Mutations in an antibody Fv against a bacterial helix-hairpin-helix domain-containing protein

Target, the helix-hairpin-helix domain-containing protein: MNFFKTALIAAALFAQSAFAAINVNKASAEQIAEELKGVGITKATAIVAYREQNGPFKTVEELTQVKGIGLKTVEKNREEILLK

Starting Fv, numbered sequentially along each chain: VH: EVQLQQSGPELVQPGASVKISCKTSGYTFIIYHAHWVKQSHGKSLEWIGGIDAQEDKISYKQSFKDKATLTVDKSSSTAYMELNSLTSEDSAVYYCATLGFKYWGQGTLVTVSA VL: DILLTQSPAILSVSPGERVSFSCRASQSIDDSLHWFQQRINGSPRLLIEYATDLMSGIPSRFSGSGSGTDFTLTINSVESEDIADYYCQQSLNDPRTFGSGTKLEIK

The two are predicted to dock like this:
Amino acid sequence: MNFFKTALIAAALFAQSAFAAINVNKASAEQIAEELKGVGITKATAIVAYREQNGPFKTVEELTQVKGIGLKTVEKNREEILLK
Amino acid sequence: EVQLQQSGPELVQPGASVKISCKTSGYTFIIYHAHWVKQSHGKSLEWIGGIDAQEDKISYKQSFKDKATLTVDKSSSTAYMELNSLTSEDSAVYYCATLGFKYWGQGTLVTVSA
Amino acid sequence: DILLTQSPAILSVSPGERVSFSCRASQSIDDSLHWFQQRINGSPRLLIEYATDLMSGIPSRFSGSGSGTDFTLTINSVESEDIADYYCQQSLNDPRTFGSGTKLEIK
């Protein structure tokens, strides 16, 4: 019962995807790949792996340390990327 | 549905200042990035500046650096633009926009009368 | 500053016709060109992001093309609700800049 209520709340939050902002320190690889332009599941998985190995991203620019993510990709998504 | 709500129209005298607010409505998240745009009567859109409240960065078009001041009050999730030393050339509709211009406020008419 | 030149200033077409809006940048902006619609008494509405990416909720009769300096917005079959001003905007460099707009009229 409680798990179902928690899942409904999470589903309601994802139903608000029209807001198009994503927390790269908390979101799953699937959520990141869905929301960031030019970031597919392979790159999104690398983002999650990077933060698990190196700790949370402290700046948006730090995303360029992830293989396959360059400055152009970061700039196209800058206003949709949240750290906190 | 997310909507940006701006403060109401202003009728002011030359030399005065105005402070325009811009806020998301409902249960939405804090405004992290805000852009401000001027539209003079019968004219195109002119970017004034942008504020990144997450990384504490502000960028102004050079012609607005001494005219506009952009701020964000994170506790109320409200973006502000203050326009100082108003003249008739400042009479316009002013818009706020967020998330890469995906969402716009309804606009705030500022009329500067002699 | 990057100048965006829109032409023509006014387009007048019949319902169902194809119409194209031109935007030319004073220097290459790659694909950092966006298109907006503004109806009378309305706020601007983002139609197309990064030259070609149609926004959710925008009718499929709208499309964008181009890169570098020459960009085009196309309405495949114009409808009466498309009466508006159309603006291009670049995001490559600050200050962000807008074109002067093209007014669409329906005969």
């Amino acid at each position: 019962m409680n798990f179902f209520k928690t899942a409904l709340i999470a589903a309601a939050l994802f139903a608000q995807s029209a807001f198009a902002a994503i927390n790269v320190n908390k979101a799953s690889a699937e959520q990141i790949a869905e929301e960031l332009k030019g970031v597919g599941i392979t790159k999104a998985t690398a983002i999650v792996a990077y933060r698990e190995q190196n700790g949370p991203f402290k700046t948006v620019e730090e995303l360029t340390q992830v293989k396959g993510i360059g400055l152009k990709t970061v700039e196209k998504n800058r206003e949709e990327i949240l750290l906190k | 549905e997310v909507q940006l709500q701006q403060s109401g129209p202003e009728l002011v005298q030359p030399g005065a200042s105005v402070k325009i607010s811009c806020k998301t409505s409902g249960y939405t998240f804090i405004i992290y990035h805000a852009h401000w745009v001027k539209q003079s009567h019968g004219k195109s859109l002119e970017w004034i500046g942008g504020i990144d409240a997450q990384e504490d960065k502000i960028s102004y078009k050079q012609s607005f650096k001494d005219k506009a001041t952009l701020t964000v009050d994170k506790s109320s999730s409200t973006a502000y633009m203050e326009l100082n030393s108003l003249t008739s050339e400042d009479s316009a509709v002013y818009y706020c926009a967020t998330l890469g211009f995906k969402y716009w406020g309804q606009g705030t008419l500022v009329t500067v009368s002699a | 500053d990057i100048l965006l030149t829109q032409s023509p200033a006014i387009l007048s077409v019949s319902p169902g016709e194809r119409v194209s809006f031109s935007c030319r940048a004073s220097q290459s902006i790659d694909d950092s060109l966006h298109w907006f619609q503004q109806r009378i008494n309305g706020s601007p509405r983002l139609l197309i992001e990064y030259a070609t990416d149609l926004m959710s909720g925008i009718p499929s009769r709208f499309s964008g093309s181009g890169s570098g300096t020459d960009f085009t917005l196309t309405i495949n079959s114009v409808e009466s609700e498309d009466i508006a001003d159309y603006y291009c905007q670049q995001s490559l460099n600050d200050p962000r800049t807008f074109g002067s707009g093209t007014k669409l009229e329906i005969k």

All structures and binding effects described here were predicted by computation, and none was measured.

The first mutant, H:p.Gly100Arg, left predicted binding about the same (H: and L: mark the antibody's heavy and light chains, and unprefixed residues are the target's). In CDR-H3, the glycine had hydrogen-bonded through its backbone to Glu79. Arginine kept that bond, lay against Lys76 and Glu79, and added a salt bridge to Glu80 and a hydrogen bond to the Lys76 backbone. It also brought its positive charge near Lys37, and the pose shifted, which may have offset the additions. The starting design remained the incumbent, the best design so far.

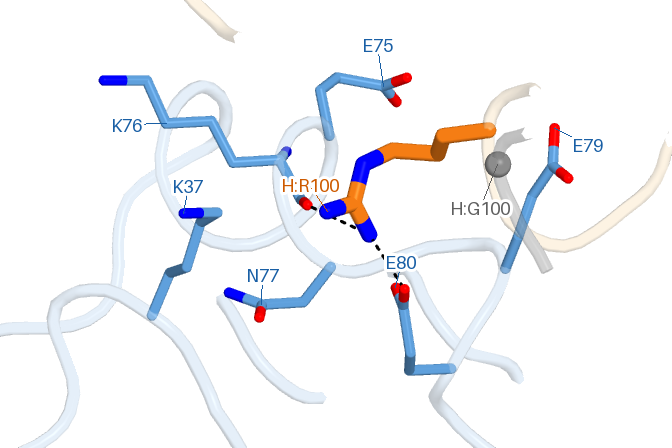
H:p.Gly100Arg near Lys37, Lys76, Glu79 and Glu80, with the old side chain in gray, the new one in orange and target residues in blue. Dashes in these pictures mark polar contacts in a single prediction; the discussion ignores those that don't recur across predictions.

L:p.Asp30Tyr, in CDR-L1, also made no appreciable difference to the score and was set aside. The aspartate had only grazed Lys72, and the larger aromatic ring did no more. New contacts elsewhere, of H:Leu99 with Ala21 and L:Glu49 with Lys37, brought no evident benefit.

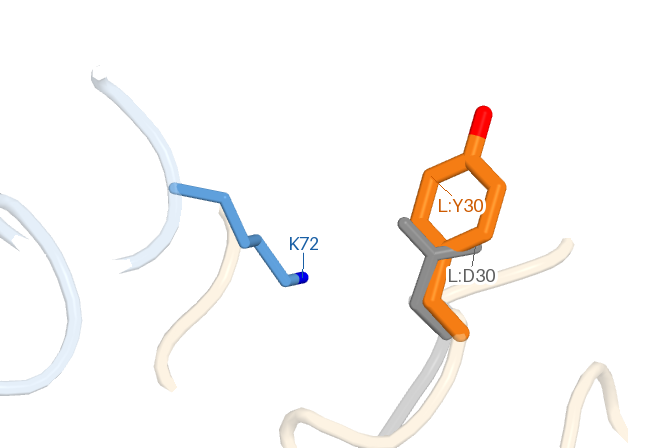
L:p.Asp30Tyr beside the target's Lys72.

H:p.Lys102Gly was predicted to weaken binding severely. This CDR-H3 lysine had formed a salt bridge with Glu80, on a target helix, and without it the complex could not be modelled reliably. Glycine removed the charge and allowed the backbone more freedom, so the cause could have been the missing ion pair, a looser loop or both.

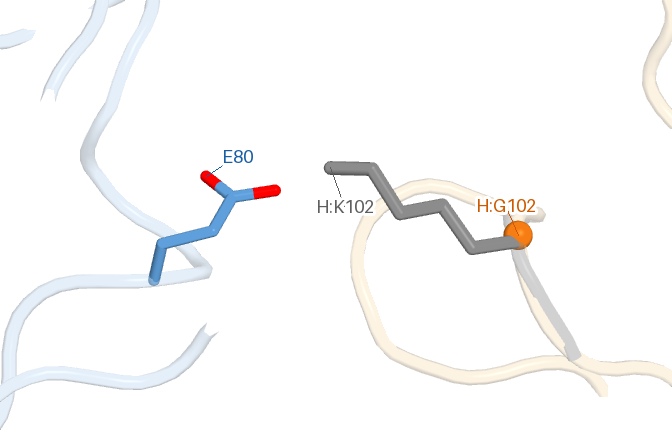
H:p.Lys102Gly and Glu80, with the mutant overlaid on the earlier design's pose.

For L:p.Arg96Phe, the result was a large predicted loss. The arginine, in CDR-L3, had paired with Glu79, which also accepted a hydrogen bond from H:His35. The mutant had no dependable binding pose. Phenylalanine offered bulk but neither charge nor hydrogen-bond donors, and probably made a poor neighbor for a carboxylate held between the two antibody chains.

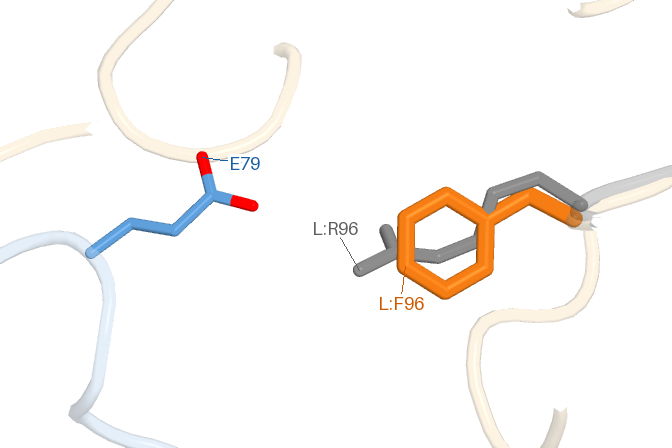
L:p.Arg96Phe and Glu79, with the mutant overlaid on the earlier design's pose.

A mutant combining H:p.Gly100Lys, H:p.Tyr103Asn and L:p.Asp53Thr was far inferior by the score. In the incumbent, H:Gly100 had bonded to Glu79, H:Tyr103 had rested against Phe19, and L:Asp53 in CDR-L2 had formed a salt bridge with Lys37. The mutations took away an aromatic ring and an acidic partner while adding a positive charge. No credible pose emerged, and the damage could not be assigned to any one change.

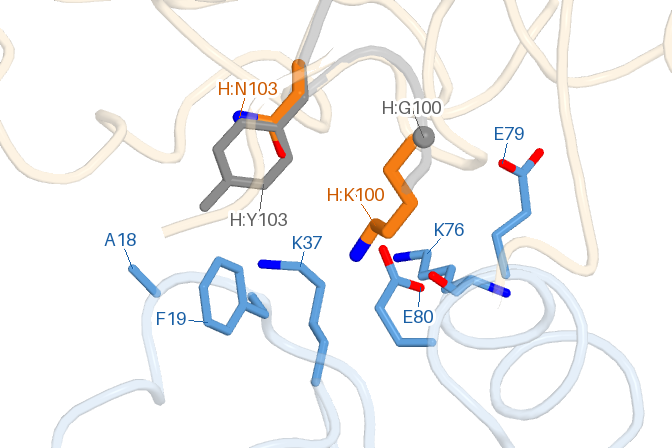
H:p.Gly100Lys and H:p.Tyr103Asn near Phe19, Lys37, Glu79 and Glu80, overlaid on the earlier design's pose.

H:p.Tyr32Ala was expected to enhance affinity, and this mutant became the incumbent. The CDR-H1 tyrosine had leaned on Leu82, in a loop near the target's C-terminus, whereas alanine scarcely reached it. H:Leu99 gained a contact with Ala21, but that had also appeared with L:p.Asp30Tyr to no advantage. The contacts therefore did not explain the gain, although removing the ring may have let the surrounding surfaces settle together more easily.

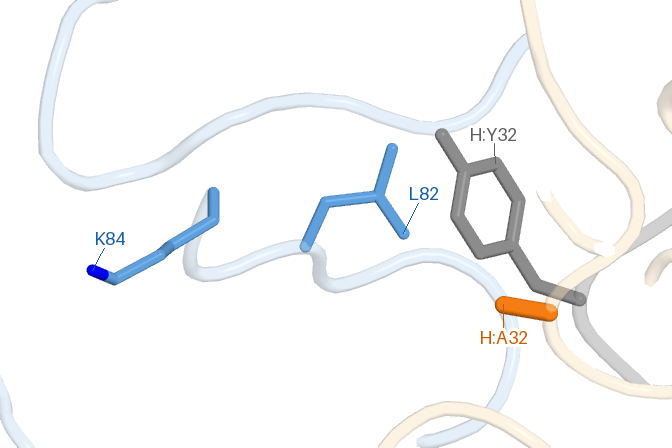
H:p.Tyr32Ala beside Leu82 and Lys84.

Together, H:p.Glu55Leu, H:p.Tyr103Lys and L:p.Asp31Leu were predicted to impair binding greatly, and the model found no convincing complex. H:Glu55 in CDR-H2 had bridged to Arg78, despite lying near the similarly charged Glu61, and L:Asp31 in CDR-L1 had bridged to Lys76. H:Tyr103 had contacted Phe19 and hydrogen-bonded to its backbone. The leucines could not replace those ion pairs, and lysine lacked the ring, but the share of each mutation in the loss remained unknown.

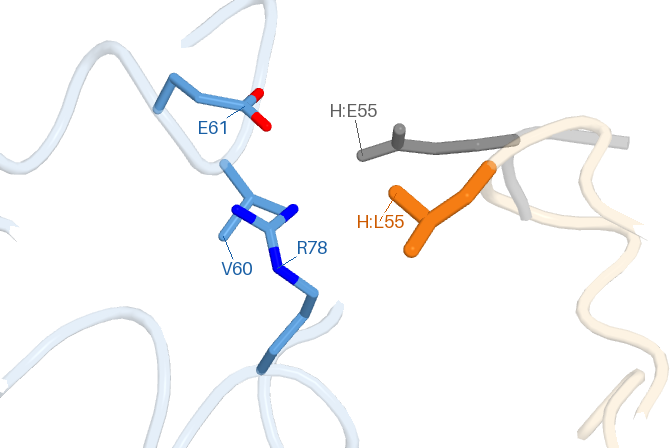
H:p.Glu55Leu among Val60, Glu61 and Arg78, overlaid on the earlier design's pose.

Another large predicted loss came from H:p.Leu99Phe, H:p.Tyr103Leu and L:p.Arg96Tyr. H:Leu99 in CDR-H3 had nestled against Ala20, Ala21 and Glu80, H:Tyr103 had held Phe19, and L:Arg96 had paired with Glu79. The mutant's placement was too uncertain to read new contacts. Given the earlier result with phenylalanine at L:96, losing the arginine might have been enough, so this mutant said little about the heavy-chain mutations individually.

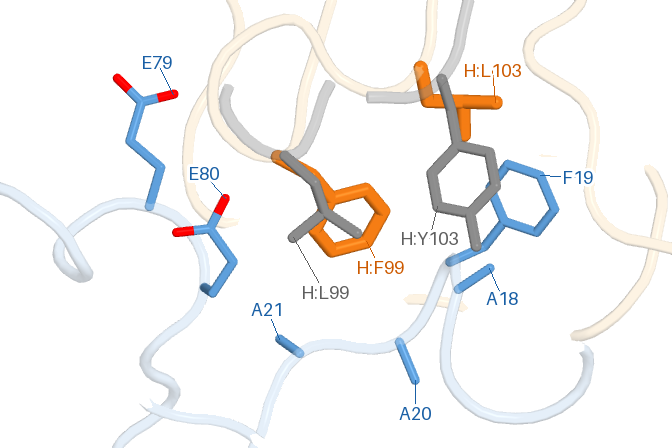
H:p.Leu99Phe and H:p.Tyr103Leu near Phe19, Ala20, Ala21 and Glu80.

With L:p.Asp30Glu, expected affinity was essentially unchanged, and the incumbent stayed. The aspartate had made no consistent contact in this design, while glutamate, longer by one methylene, reached Lys72 and formed a salt bridge. An ion pair at the edge of an interface competes with water and restrains flexible side chains, which may explain why this one added so little.

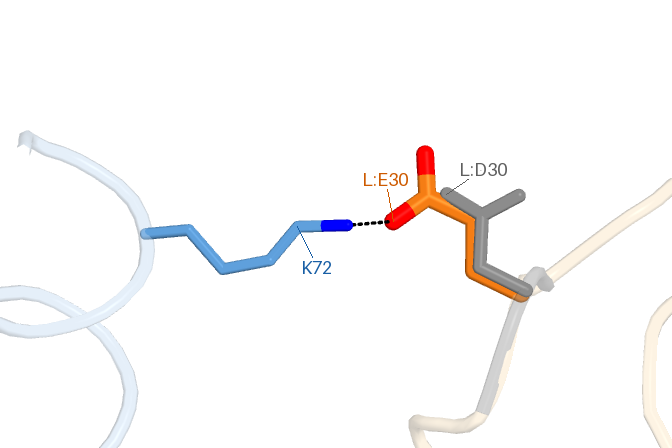
L:p.Asp30Glu beside Lys72.

H:p.Gly100Ala was superior by the score and was carried forward alongside H:p.Tyr32Ala. Alanine preserved the backbone hydrogen bond to Glu79 and added close contact with the same residue, while H:Gln54 picked up a contact with Leu83. The methyl group plausibly filled a small gap and steadied CDR-H3, without the long, charged side chain that arginine had brought near Lys37.

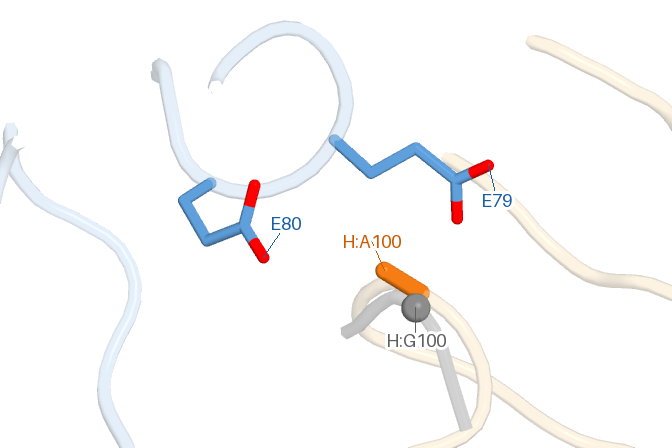
H:p.Gly100Ala beside Glu79 and Glu80.

The mutation H:p.Tyr27Leu was predicted neither to strengthen nor to weaken binding noticeably, and was not kept. The CDR-H1 tyrosine had touched Phe14, whereas leucine had no persistent partner on the target. That aromatic contact thus appeared dispensable.

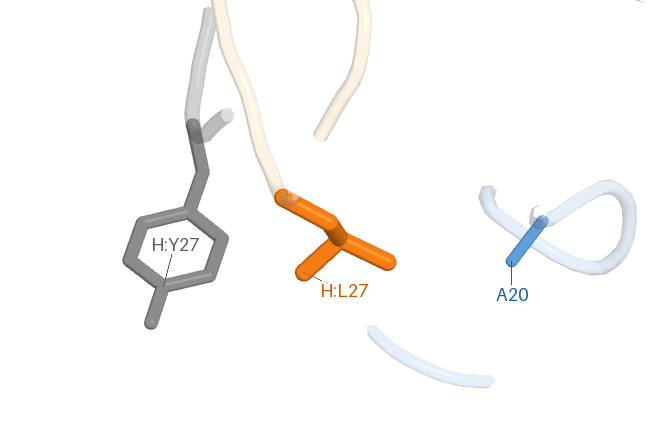
H:p.Tyr27Leu near Ala20, with the earlier binder overlaid on the new pose.

H:p.Leu99Arg was expected to reduce affinity sharply. In the incumbent, the leucine had fitted against Phe19, Ala20, Ala21 and Glu80, and its replacement left no trustworthy pose. Although the nearby acids might have seemed to invite arginine, the immediate surroundings were largely nonpolar and probably could not accommodate a long, charged side chain.

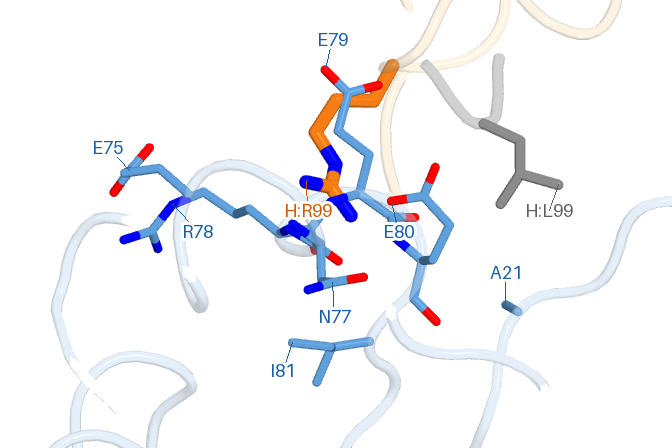
H:p.Leu99Arg near Ala21, Glu79, Glu80 and Ile81, overlaid on the earlier design's pose.

L:p.Asp30Glu was then tried on the incumbent carrying H:Ala100 and again scored about level with it. Glutamate once more turned a glancing contact with Lys72 into a salt bridge. In both backgrounds, then, the extra ion pair gave no clear predicted gain, and the incumbent was retained.

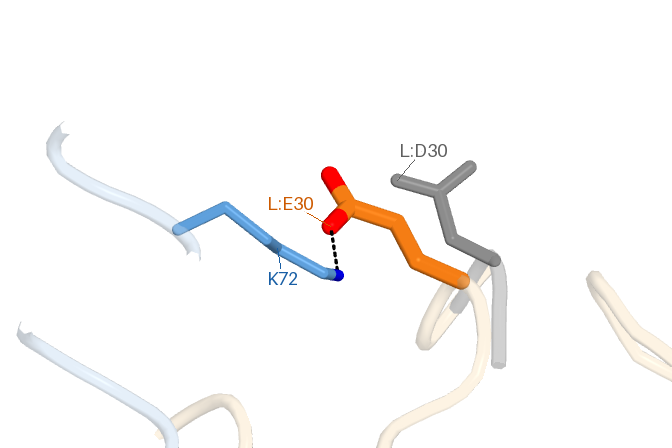
L:p.Asp30Glu and the target's Lys72.

H:p.Leu99Lys proved markedly inferior by the score. The leucine's fit against Phe19, Ala20, Ala21 and Glu80 gave way to a complex that could not be placed with any certainty. Lysine was slimmer than arginine yet also fared badly, which supported the inference that this site needed a compact hydrophobic residue and resisted burying a positive charge.

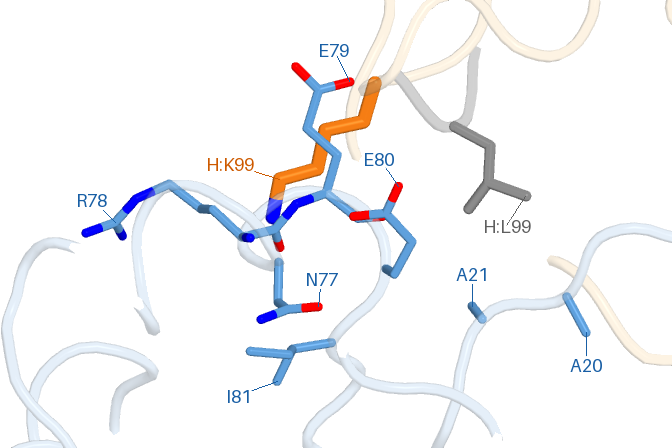
H:p.Leu99Lys near Ala20, Ala21, Glu79 and Glu80, overlaid on the earlier design's pose.

Predicted binding fell steeply with H:p.Lys102His. In this incumbent the lysine had both bridged to Glu80 and lain against Phe19, and the mutant yielded no reliable pose. Histidine, shorter and mostly uncharged at neutral pH, was unlikely to do both jobs. Since it lacked glycine's backbone freedom, the two results together pointed toward a need for lysine's reach and charge.

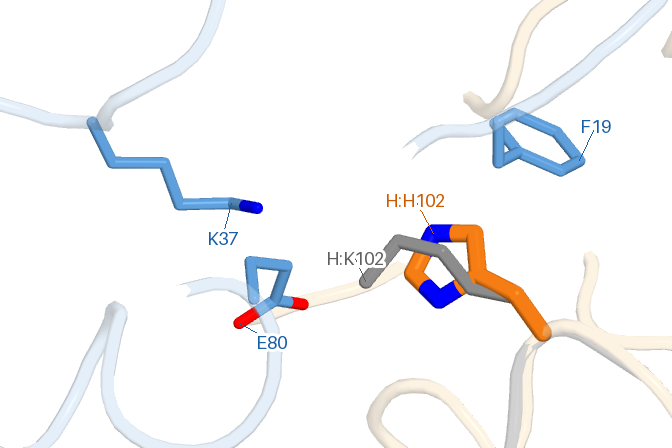
H:p.Lys102His among Phe19, Lys37 and Glu80, overlaid on the earlier design's pose.

The combination of H:p.Asp52Ser, H:p.Ala100Ser and L:p.Asp30Glu was predicted to improve binding and replaced the incumbent. H:Ser100 kept the backbone bond to Glu79 and exchanged alanine's close contact there for a hydrogen bond to Glu80. L:Glu30 bridged to Lys72 as before. Neither aspartate nor serine at H:52, in CDR-H2, made lasting contact with the target, though nearby H:Glu55 now lay against Arg78. L:p.Asp30Glu had been neutral alone, which suggested a role for one or both serines, but neither was tested separately.

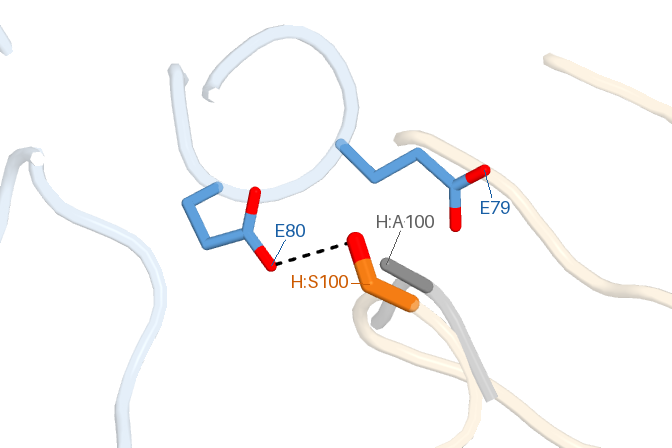
H:p.Ala100Ser beside Glu79 and Glu80.

That mutant was the best design overall. Relative to the start it carried H:p.Tyr32Ala, H:p.Asp52Ser, H:p.Gly100Ser and L:p.Asp30Glu, with a large predicted gain and a confidently modelled interface.

Final Fv: VH: EVQLQQSGPELVQPGASVKISCKTSGYTFIIAHAHWVKQSHGKSLEWIGGISAQEDKISYKQSFKDKATLTVDKSSSTAYMELNSLTSEDSAVYYCATLSFKYWGQGTLVTVSA VL: DILLTQSPAILSVSPGERVSFSCRASQSIEDSLHWFQQRINGSPRLLIEYATDLMSGIPSRFSGSGSGTDFTLTINSVESEDIADYYCQQSLNDPRTFGSGTKLEIK

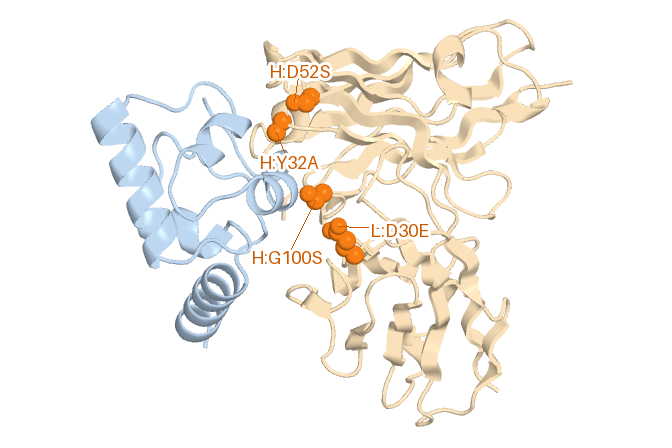
The whole final complex, with the target in pale blue, the binder in pale orange and side chains that differ from the start as orange spheres.

Taken together, the predictions favored a binder built around the target's helical Glu79 and Glu80. Glu79 was met by L:Arg96, H:His33, H:His35 and the backbone of H:100, and Glu80 by H:Lys102. Long, positively charged side chains suited L:96 and H:102, while a small alanine or serine suited H:100. Beside this polar center, the loop from Phe19 to Ala21 favored hydrophobic leucine at H:99. Tyrosine at H:103 also engaged Phe19 and seemed worth keeping, although it was only ever replaced in combination.

Around that center, the favored design set acids against the target's basic residues: L:Asp31 against Lys76, L:Asp53 and L:Glu49 against Lys37, and H:Glu55 against Arg78. H:Gln54 bonded to the backbone of Ile81 and Leu83. None of these was tested alone. Alanine was preferred to tyrosine at H:32, whereas the changes tried singly at H:27 and L:30 mattered little. The predictions argued against removing the positive charge at L:96 or H:102, introducing one at H:99, or assuming that an extra salt bridge would by itself improve binding.